# Mutating a nanobody against a Listeria ArsD family protein

The starting design was a 116-residue nanobody (VHH) with no reliably predicted position on its target, a Listeria protein of the ArsD arsenic metallochaperone family. All structures and binding effects here were computed and would need confirming by experiment.

Target sequence: MIEITYFCLMNEQNENVEVMKSFMNTDFQEEYLKFYGKKVDMKLFAMEDSIEPFVENKKVYTELKLHGIKSLPILIVNNKLVAKEHFALVKILPEYLGNGLSIQSEE

Starting nanobody: QVQLVESGGGLVQPGGRLRLSCAASGFTGKIIEMQWYRQSPGTERELVAAILVPLDITDYGDSVKGRFTISRDNAKTTVYLEMNSLKPEDTATYYCSALDRFGTYWGRGTQVTVSS

Structure prediction before any mutation:
Amino acid sequence: MIEITYFCLMNEQNENVEVMKSFMNTDFQEEYLKFYGKKVDMKLFAMEDSIEPFVENKKVYTELKLHGIKSLPILIVNNKLVAKEHFALVKILPEYLGNGLSIQSEE
Amino acid sequence: QVQLVESGGGLVQPGGRLRLSCAASGFTGKIIEMQWYRQSPGTERELVAAILVPLDITDYGDSVKGRFTISRDNAKTTVYLEMNSLKPEDTATYYCSALDRFGTYWGRGTQVTVSS
Repeated sequence: MIEITYFCLMNEQNENVEVMKSFMNTDFQEEYLKFYGKKVDMKLFAMEDSIEPFVENKKVYTELKLHGIKSLPILIVNNKLVAKEHFALVKILPEYLGNGLSIQSEE
Repeated sequence: QVQLVESGGGLVQPGGRLRLSCAASGFTGKIIEMQWYRQSPGTERELVAAILVPLDITDYGDSVKGRFTISRDNAKTTVYLEMNSLKPEDTATYYCSALDRFGTYWGRGTQVTVSS
């Protein structure tokens, strides 16, 4: 199973938020499980909606304590902080979901 | 009709103290962060202090760390700046800002003058 969680400020809208929303489509997650046999859990948490996810993730909370809101956005994959502040999801996500996010046939 | 109203500015002697207040009203959502900035004529606007409201996590500019304290009223959306050991270089217009889900808002500022 792959857990991907994107922590952000919603009013700092950018390409990353749109990319996360695209992957959070239930059809994608169901199709990924169907074709790759792996469950993917993708979530976006905006601080404006709820603070609780930011407190519950110790790595995220530590970043907020040390550097405040400028730590955001933060990307967590399988409970590991893999990127913060300045990154492009389109470059990072294929490394975790597979280079063939667009379908690779099994033979 | 979001409003941020600063108060508490004035004239004070070096070594003195002041307490600034920023009253927030008209917000329909939760305020995420509140900040104090200052600006003197001919200078860039400078971050003084910030508070991440839900968690009360604070941060300070290097020039005021140890002398200024940001805090808030737990029952209201009012933020304070306690300014101690004031110096002539603290002379500036102090601005309050707030962040919610719709954007960043600014107050009109309050003048602080530190002079003999």

Residues are numbered sequentially along each chain, without an antibody numbering scheme. Each mutation was made in the parent sequence, meaning the best nanobody so far, and judged against it.

## 1. Asp100→Ser

The grip of the Asp100→Ser variant on the target was predicted to loosen. Serine removed a negative charge from CDR3, but neither sequence settled on the target, so no contact could explain the decline. The parent sequence was kept.

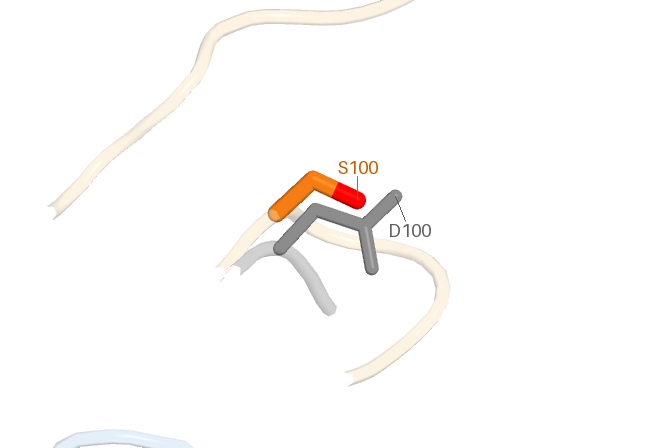
Asp100→Ser, with the old side chain gray and the new one orange; target residues, blue in these close-ups, are too distant to appear. Here and below, any dashes link polar atoms that lie close in one sampled model; the text follows the consensus of the predictions, so the two can differ.

## 2. Glu33→Leu

The computed effect of Glu33→Leu was weaker binding. This mutation traded a CDR1 carboxylate for a hydrophobic branch. Placement was uncertain both before and after, leaving the cause unknown, and Glu33 stayed.

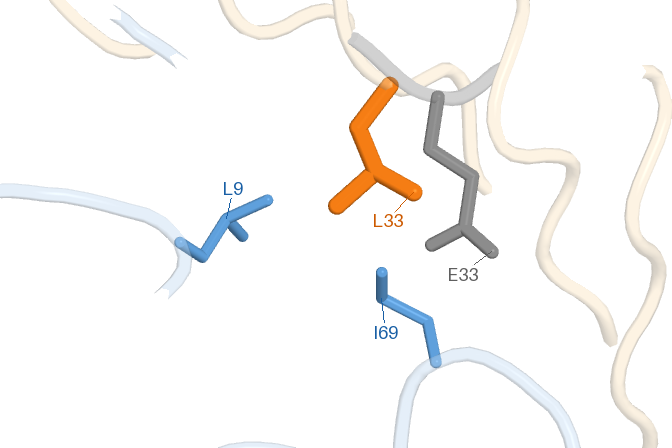
Glu33→Leu near target Leu9 and Ile69.

## 3. Leu99→Tyr

With Leu99→Tyr, the target was expected to be held more tightly. The previously unsettled nanobody took up a defined position, with Tyr99 in CDR3 lying against target Leu9, Asn11 and Glu48 and hydrogen bonding to that glutamate. A broad ring with a polar tip probably suited this mixed surface better than leucine did. The variant became the parent sequence.

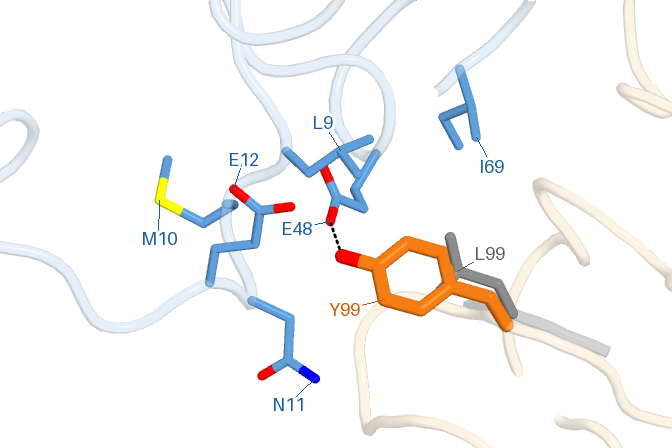
Leu99→Tyr among target residues including Leu9, Asn11 and Glu48.

## 4. Asp59→Phe

The modelled grip of the Asp59→Phe variant loosened sharply. Asp59 in CDR2 had formed a salt bridge with target Lys70, whereas with phenylalanine the complex had no dependable arrangement. A bulky nonpolar ring may have been hard to accommodate at this polar spot. The mutation was dropped.

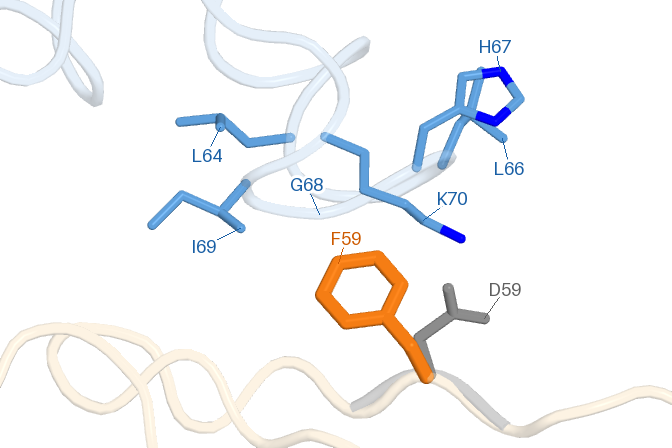
Asp59→Phe overlaid on the parent's pose, near target His67, Gly68 and Lys70.

## 5. Tyr99→Lys

The predicted effect of Tyr99→Lys was much weaker binding. Tyrosine had rested on target Leu9, Asn11 and Glu48, and without it the nanobody's placement became uncertain again. Lysine could in principle pair with the glutamate, but a flexible charged chain apparently could not replace the ring. Tyr99 was retained.

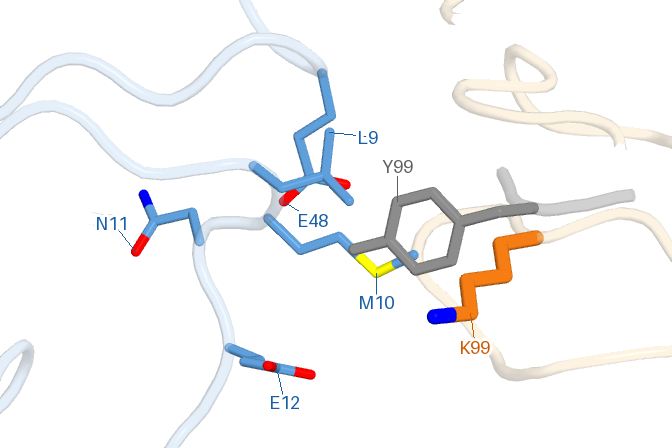
Tyr99→Lys near target Leu9, Asn11, Glu12 and Glu48.

## 6. Asp59→Asn

With Asp59→Asn, the target was expected to be held about equally tightly. The salt bridge to target Lys70 gave way to contact with target His67. Meanwhile, binder Glu33 gained a hydrogen bond to the backbone of target Ile69, and binder Leu52 met target Leu64. The charge thus seemed dispensable, suggesting that phenylalanine's bulk or nonpolarity had been the problem. With no clear gain, Asp59 stayed.

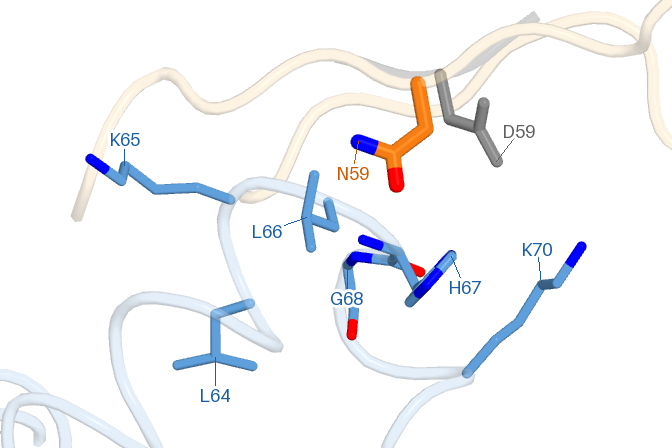
Asp59→Asn beside target His67, Gly68 and Lys70.

## 7. Ile57→Phe

The computed grip of the Ile57→Phe variant tightened. Isoleucine in CDR2 had contacted target Leu64 and Lys65, and phenylalanine kept both while reaching target Tyr61. The larger ring probably covered more of this helical patch, where even lysine offers a hydrocarbon stem to lean on. Phe57 joined Tyr99 in the parent sequence.

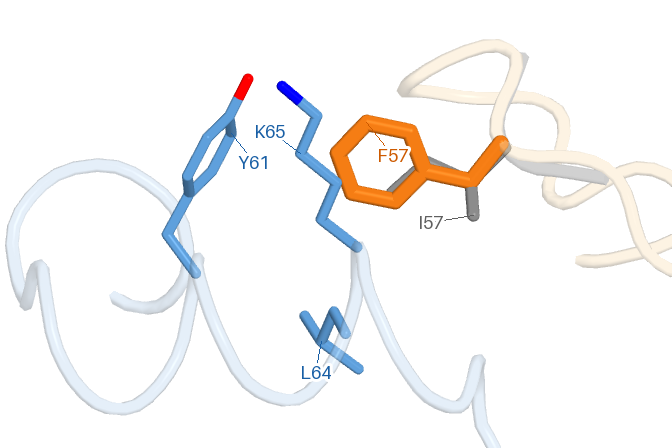
Ile57→Phe against target Tyr61, Leu64 and Lys65.

## 8. Gly103→Glu

The modelled effect of Gly103→Glu was far weaker binding. Gly103 in CDR3 had only grazed target Asn11, yet glutamate left the nanobody without a trustworthy placement. So faint a contact could hardly explain this, and the loop may have needed glycine's small size or backbone freedom. The mutation was discarded.

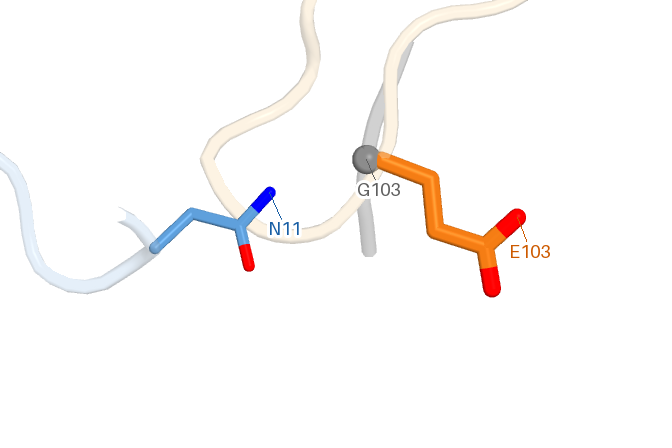
Gly103→Glu overlaid on the parent's pose, near target Asn11.

## 9. Asp100→Phe

With Asp100→Phe, the target was expected to be held more weakly. Aspartate had brushed target Asn11, while phenylalanine found no lasting partner. Binder Glu33 and Tyr99 gained contacts with target Ile69, as did binder Phe102 with target Met10. However, Tyr99 lost its packing on target Asn11 and its hydrogen bond to target Glu48, and binder Arg101 no longer lay against that glutamate. Since serine had also done worse, Asp100 may have helped shape CDR3. It was kept.

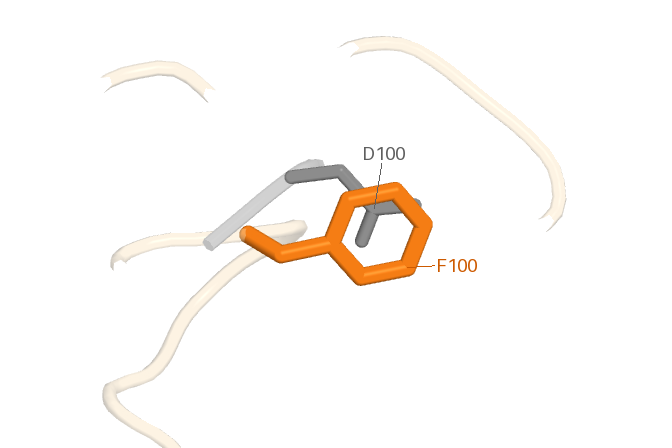
Asp100→Phe, with no target residue near enough to draw.

## 10. Glu33→Tyr

The grip of the Glu33→Tyr variant was predicted to tighten. Glutamate had rested on target Ile69. Tyrosine preserved that contact, extended to target Leu9 and hydrogen bonded to target Glu12, while binder Tyr99 gained a hydrogen bond to the backbone of target Asn11. The ring plausibly served the hydrophobic residues and the hydroxyl the acid, a combination leucine could not offer. Tyr33 was carried forward.

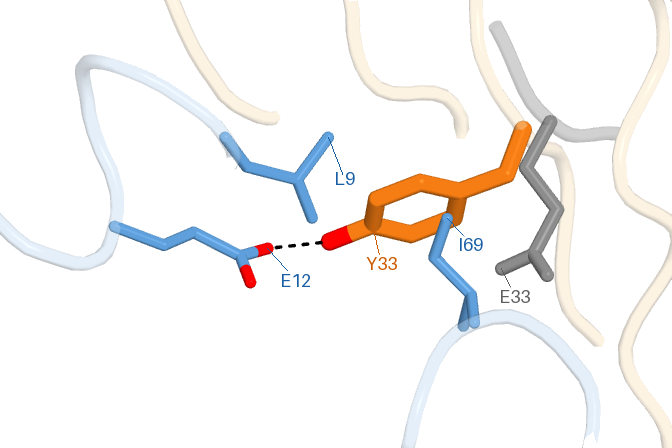
Glu33→Tyr beside target Leu9, Glu12 and Ile69.

## 11. Leu52→Ile

The computed effect of Leu52→Ile was stronger binding. This CDR2 position still contacted target Leu64 and Ile69 but exchanged target Met47 for Gly68. Binder Asp59 gave up its salt bridge to target Lys70, moving against Gly68 and hydrogen bonding to the Ile69 backbone, and binder Leu55 left target Tyr61. Branching nearer the backbone may have seated CDR2 more snugly. Ile52 entered the parent sequence.

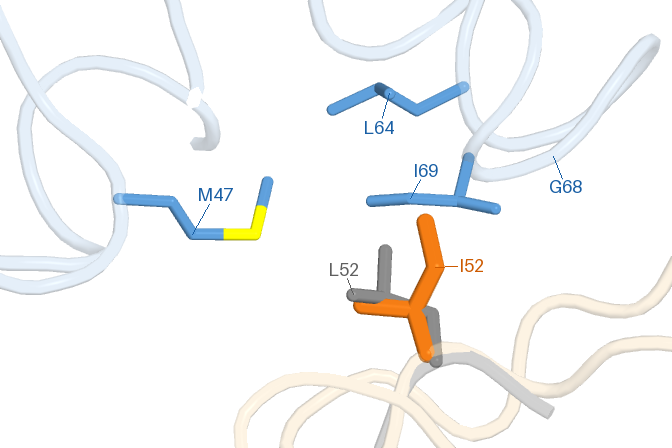
Leu52→Ile among target Met47, Leu64, Gly68 and Ile69.

## 12. Ile52→Phe

With Ile52→Phe, the target was expected to be held far more weakly. Isoleucine had nestled against target Leu64, Gly68 and Ile69, but phenylalanine produced no reliable docking. Both are hydrophobic, so the ring was probably too large or the wrong shape. Ile52 remained.

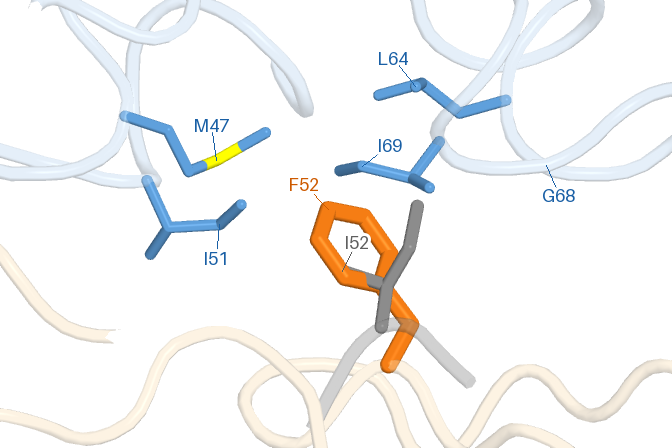
Ile52→Phe near target Met47, Leu64, Gly68 and Ile69.

## 13. Phe57→Asp

The modelled grip of the Phe57→Asp variant loosened greatly. Aspartate still touched target Lys65 and formed a salt bridge with it, but lost target Tyr61 and Leu64. Although binder Leu55 regained Tyr61, packing also lapsed between binder Tyr33, Ile52 and Asp59 and target Glu12, Leu64 and His67, respectively. An ion pair seemed poor compensation for hydrophobic coverage, and Phe57 stayed.

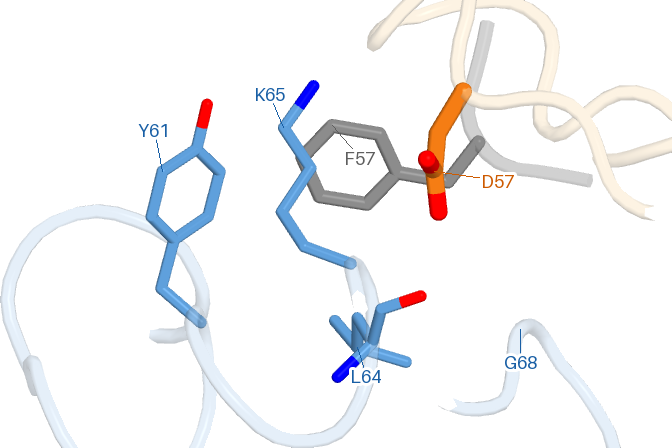
Phe57→Asp facing target Tyr61, Leu64 and Lys65.

## 14. Gly103→Asn

The predicted effect of Gly103→Asn was weaker binding. Glycine's light touch on target Asn11 disappeared, and asparagine made no persistent contact. Binder Ile52 picked up target Met47, but binder Tyr33 let go of target Glu12 and binder Pro54 left target Ile51. Together with the glutamate result, this suggested that a side chain here disturbed the fit indirectly. Gly103 was retained.

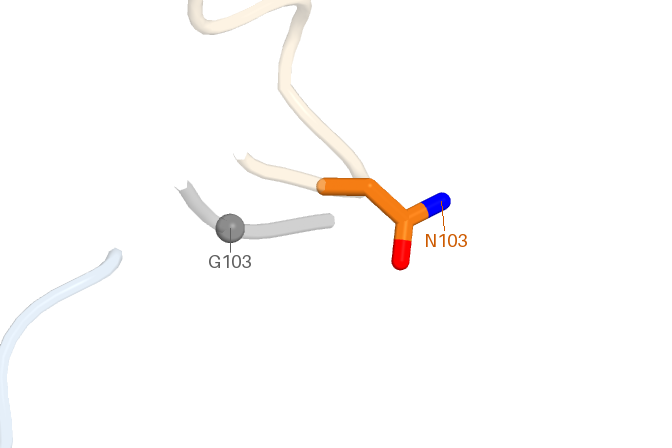
Gly103→Asn, with no target residue close enough to show.

## 15. Ile52→Tyr

With Ile52→Tyr, the target was expected to be held much more weakly. Isoleucine's contacts with target Leu64, Gly68 and Ile69 gave way to an ill-defined complex, as they had with phenylalanine. This strengthened the inference that the site lacked room for an aromatic ring. The parent sequence was unchanged.

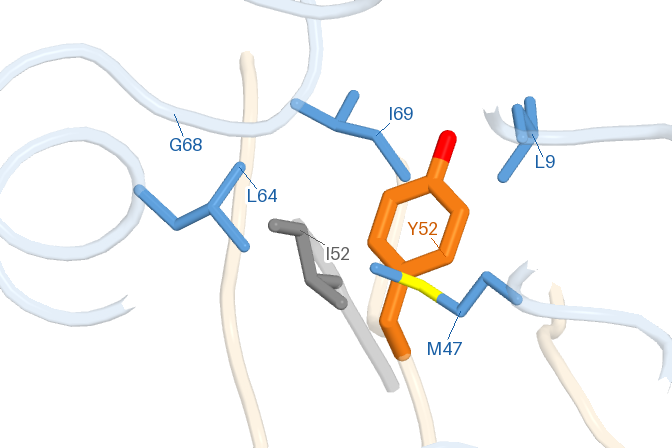
Ile52→Tyr near target Leu9, Leu64, Gly68 and Ile69.

## 16. Phe102→Asp

The computed grip of the Phe102→Asp variant neither tightened nor loosened appreciably. Both residues merely skimmed target Asn11. Tolerance of such different chemistry suggested that this CDR3 side chain contributed little to the interface. Phe102 was left in place.

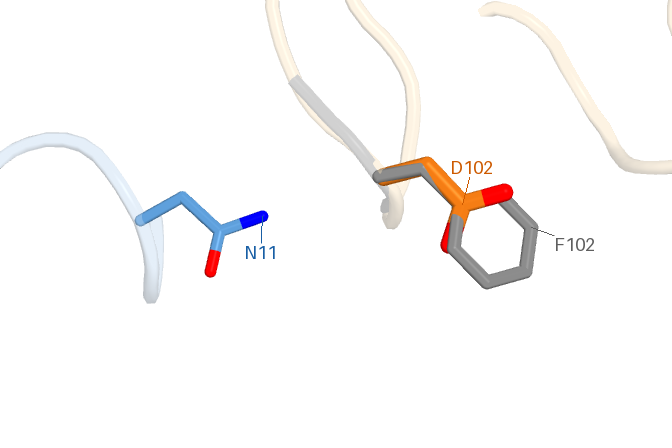
Phe102→Asp near target Asn11.

## 17. Phe57→Glu

The modelled effect of Phe57→Glu was far weaker binding. Glutamate lay against target Lys65 and hydrogen bonded to target Tyr61, but the ring's packing against Tyr61 and target Leu64 was gone. Binder Leu55 returned to Tyr61, and binder Asp59 traded its bond to the target Ile69 backbone for the salt bridge to target Lys70. As with aspartate, polar contacts apparently could not replace a hydrophobic surface. Phe57 was kept.

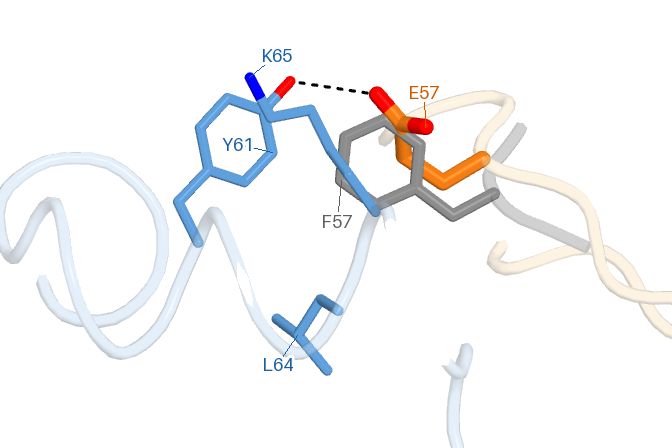
Phe57→Glu against target Tyr61, Leu64 and Lys65.

## 18. Tyr33→Arg

With Tyr33→Arg, the target was expected to be held more weakly. Arginine formed a salt bridge with target Glu12 and kept target Ile69, but lost tyrosine's packing on Glu12 and target Leu9. Binder Ile52 gained target Met47, binder Asp59 left target His67, and the binder's own Lys65 came close to the like-charged target Lys70. Lost ring contacts, perhaps with some repulsion, seemed to outweigh the ion pair. Tyr33 stayed.

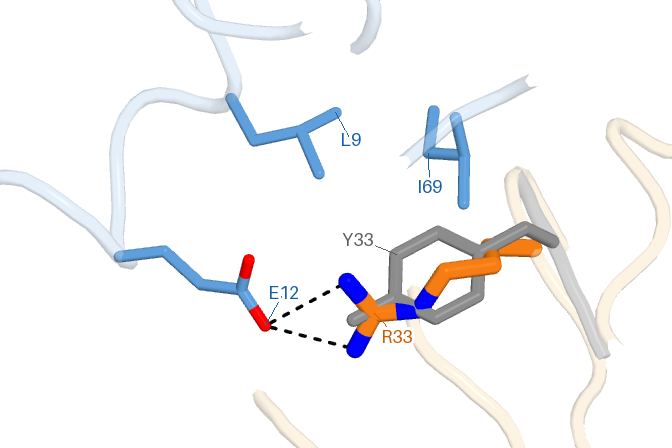
Tyr33→Arg beside target Leu9, Glu12 and Ile69.

## 19. Arg101→Met

The grip of the Arg101→Met variant was predicted to loosen. Methionine preserved this CDR3 position's backbone hydrogen bond to target Asn11 and its packing against target Glu48. It lost arginine's salt bridge to target Asp49 and hydrogen bond to the Glu48 backbone, so the charged tip probably mattered here. Arg101 was retained.

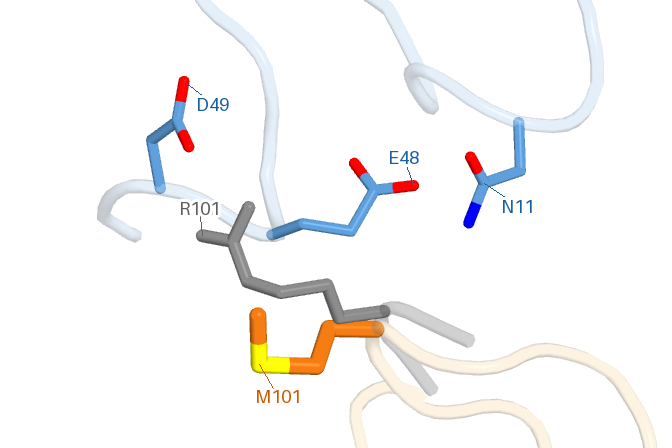
Arg101→Met near target Asn11, Glu48 and Asp49.

## The best design and what the target wants

The best design came from variant 11 and carried Glu33→Tyr + Leu52→Ile + Ile57→Phe + Leu99→Tyr. It was predicted to bind far better than the starting nanobody, with a confidently modelled interface.

Final nanobody: QVQLVESGGGLVQPGGRLRLSCAASGFTGKIIYMQWYRQSPGTERELVAAIIVPLDFTDYGDSVKGRFTISRDNAKTTVYLEMNSLKPEDTATYYCSAYDRFGTYWGRGTQVTVSS

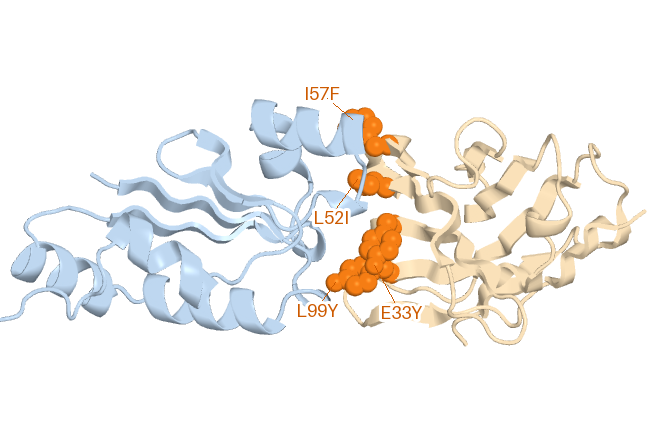
The final complex, with the target pale blue, the binder pale orange and the side chains that differ from the start as orange spheres.

The predictions favor tyrosine at binder positions 33 and 99, where rings cover target Leu9 and its neighbors while hydrogen bonds reach target Glu12, Asn11 and Glu48. Binder position 101 prefers arginine, which complements the acidic patch at target Glu48 and Asp49.

In CDR2, they favor compact, hydrophobic Ile52 against target Leu64, Gly68 and Ile69, and aromatic Phe57 across target Tyr61, Leu64 and Lys65. Binder position 59 suits a small polar residue near target His67, and its charge appeared optional when tested. Binder Ile32 against target Met47 and Glu48, and binder Pro54 and Leu55 against target Ile51, complete the interface, though none was varied.

The predictions argue against aromatic rings at binder positions 52 and 59, acids at 57, and exchanging either tyrosine for a positive charge. Even where the swap created a salt bridge, giving up a well-seated ring lowered computed binding. They also favor leaving binder Asp100 and Gly103 alone, since both mattered despite scant contact with the target.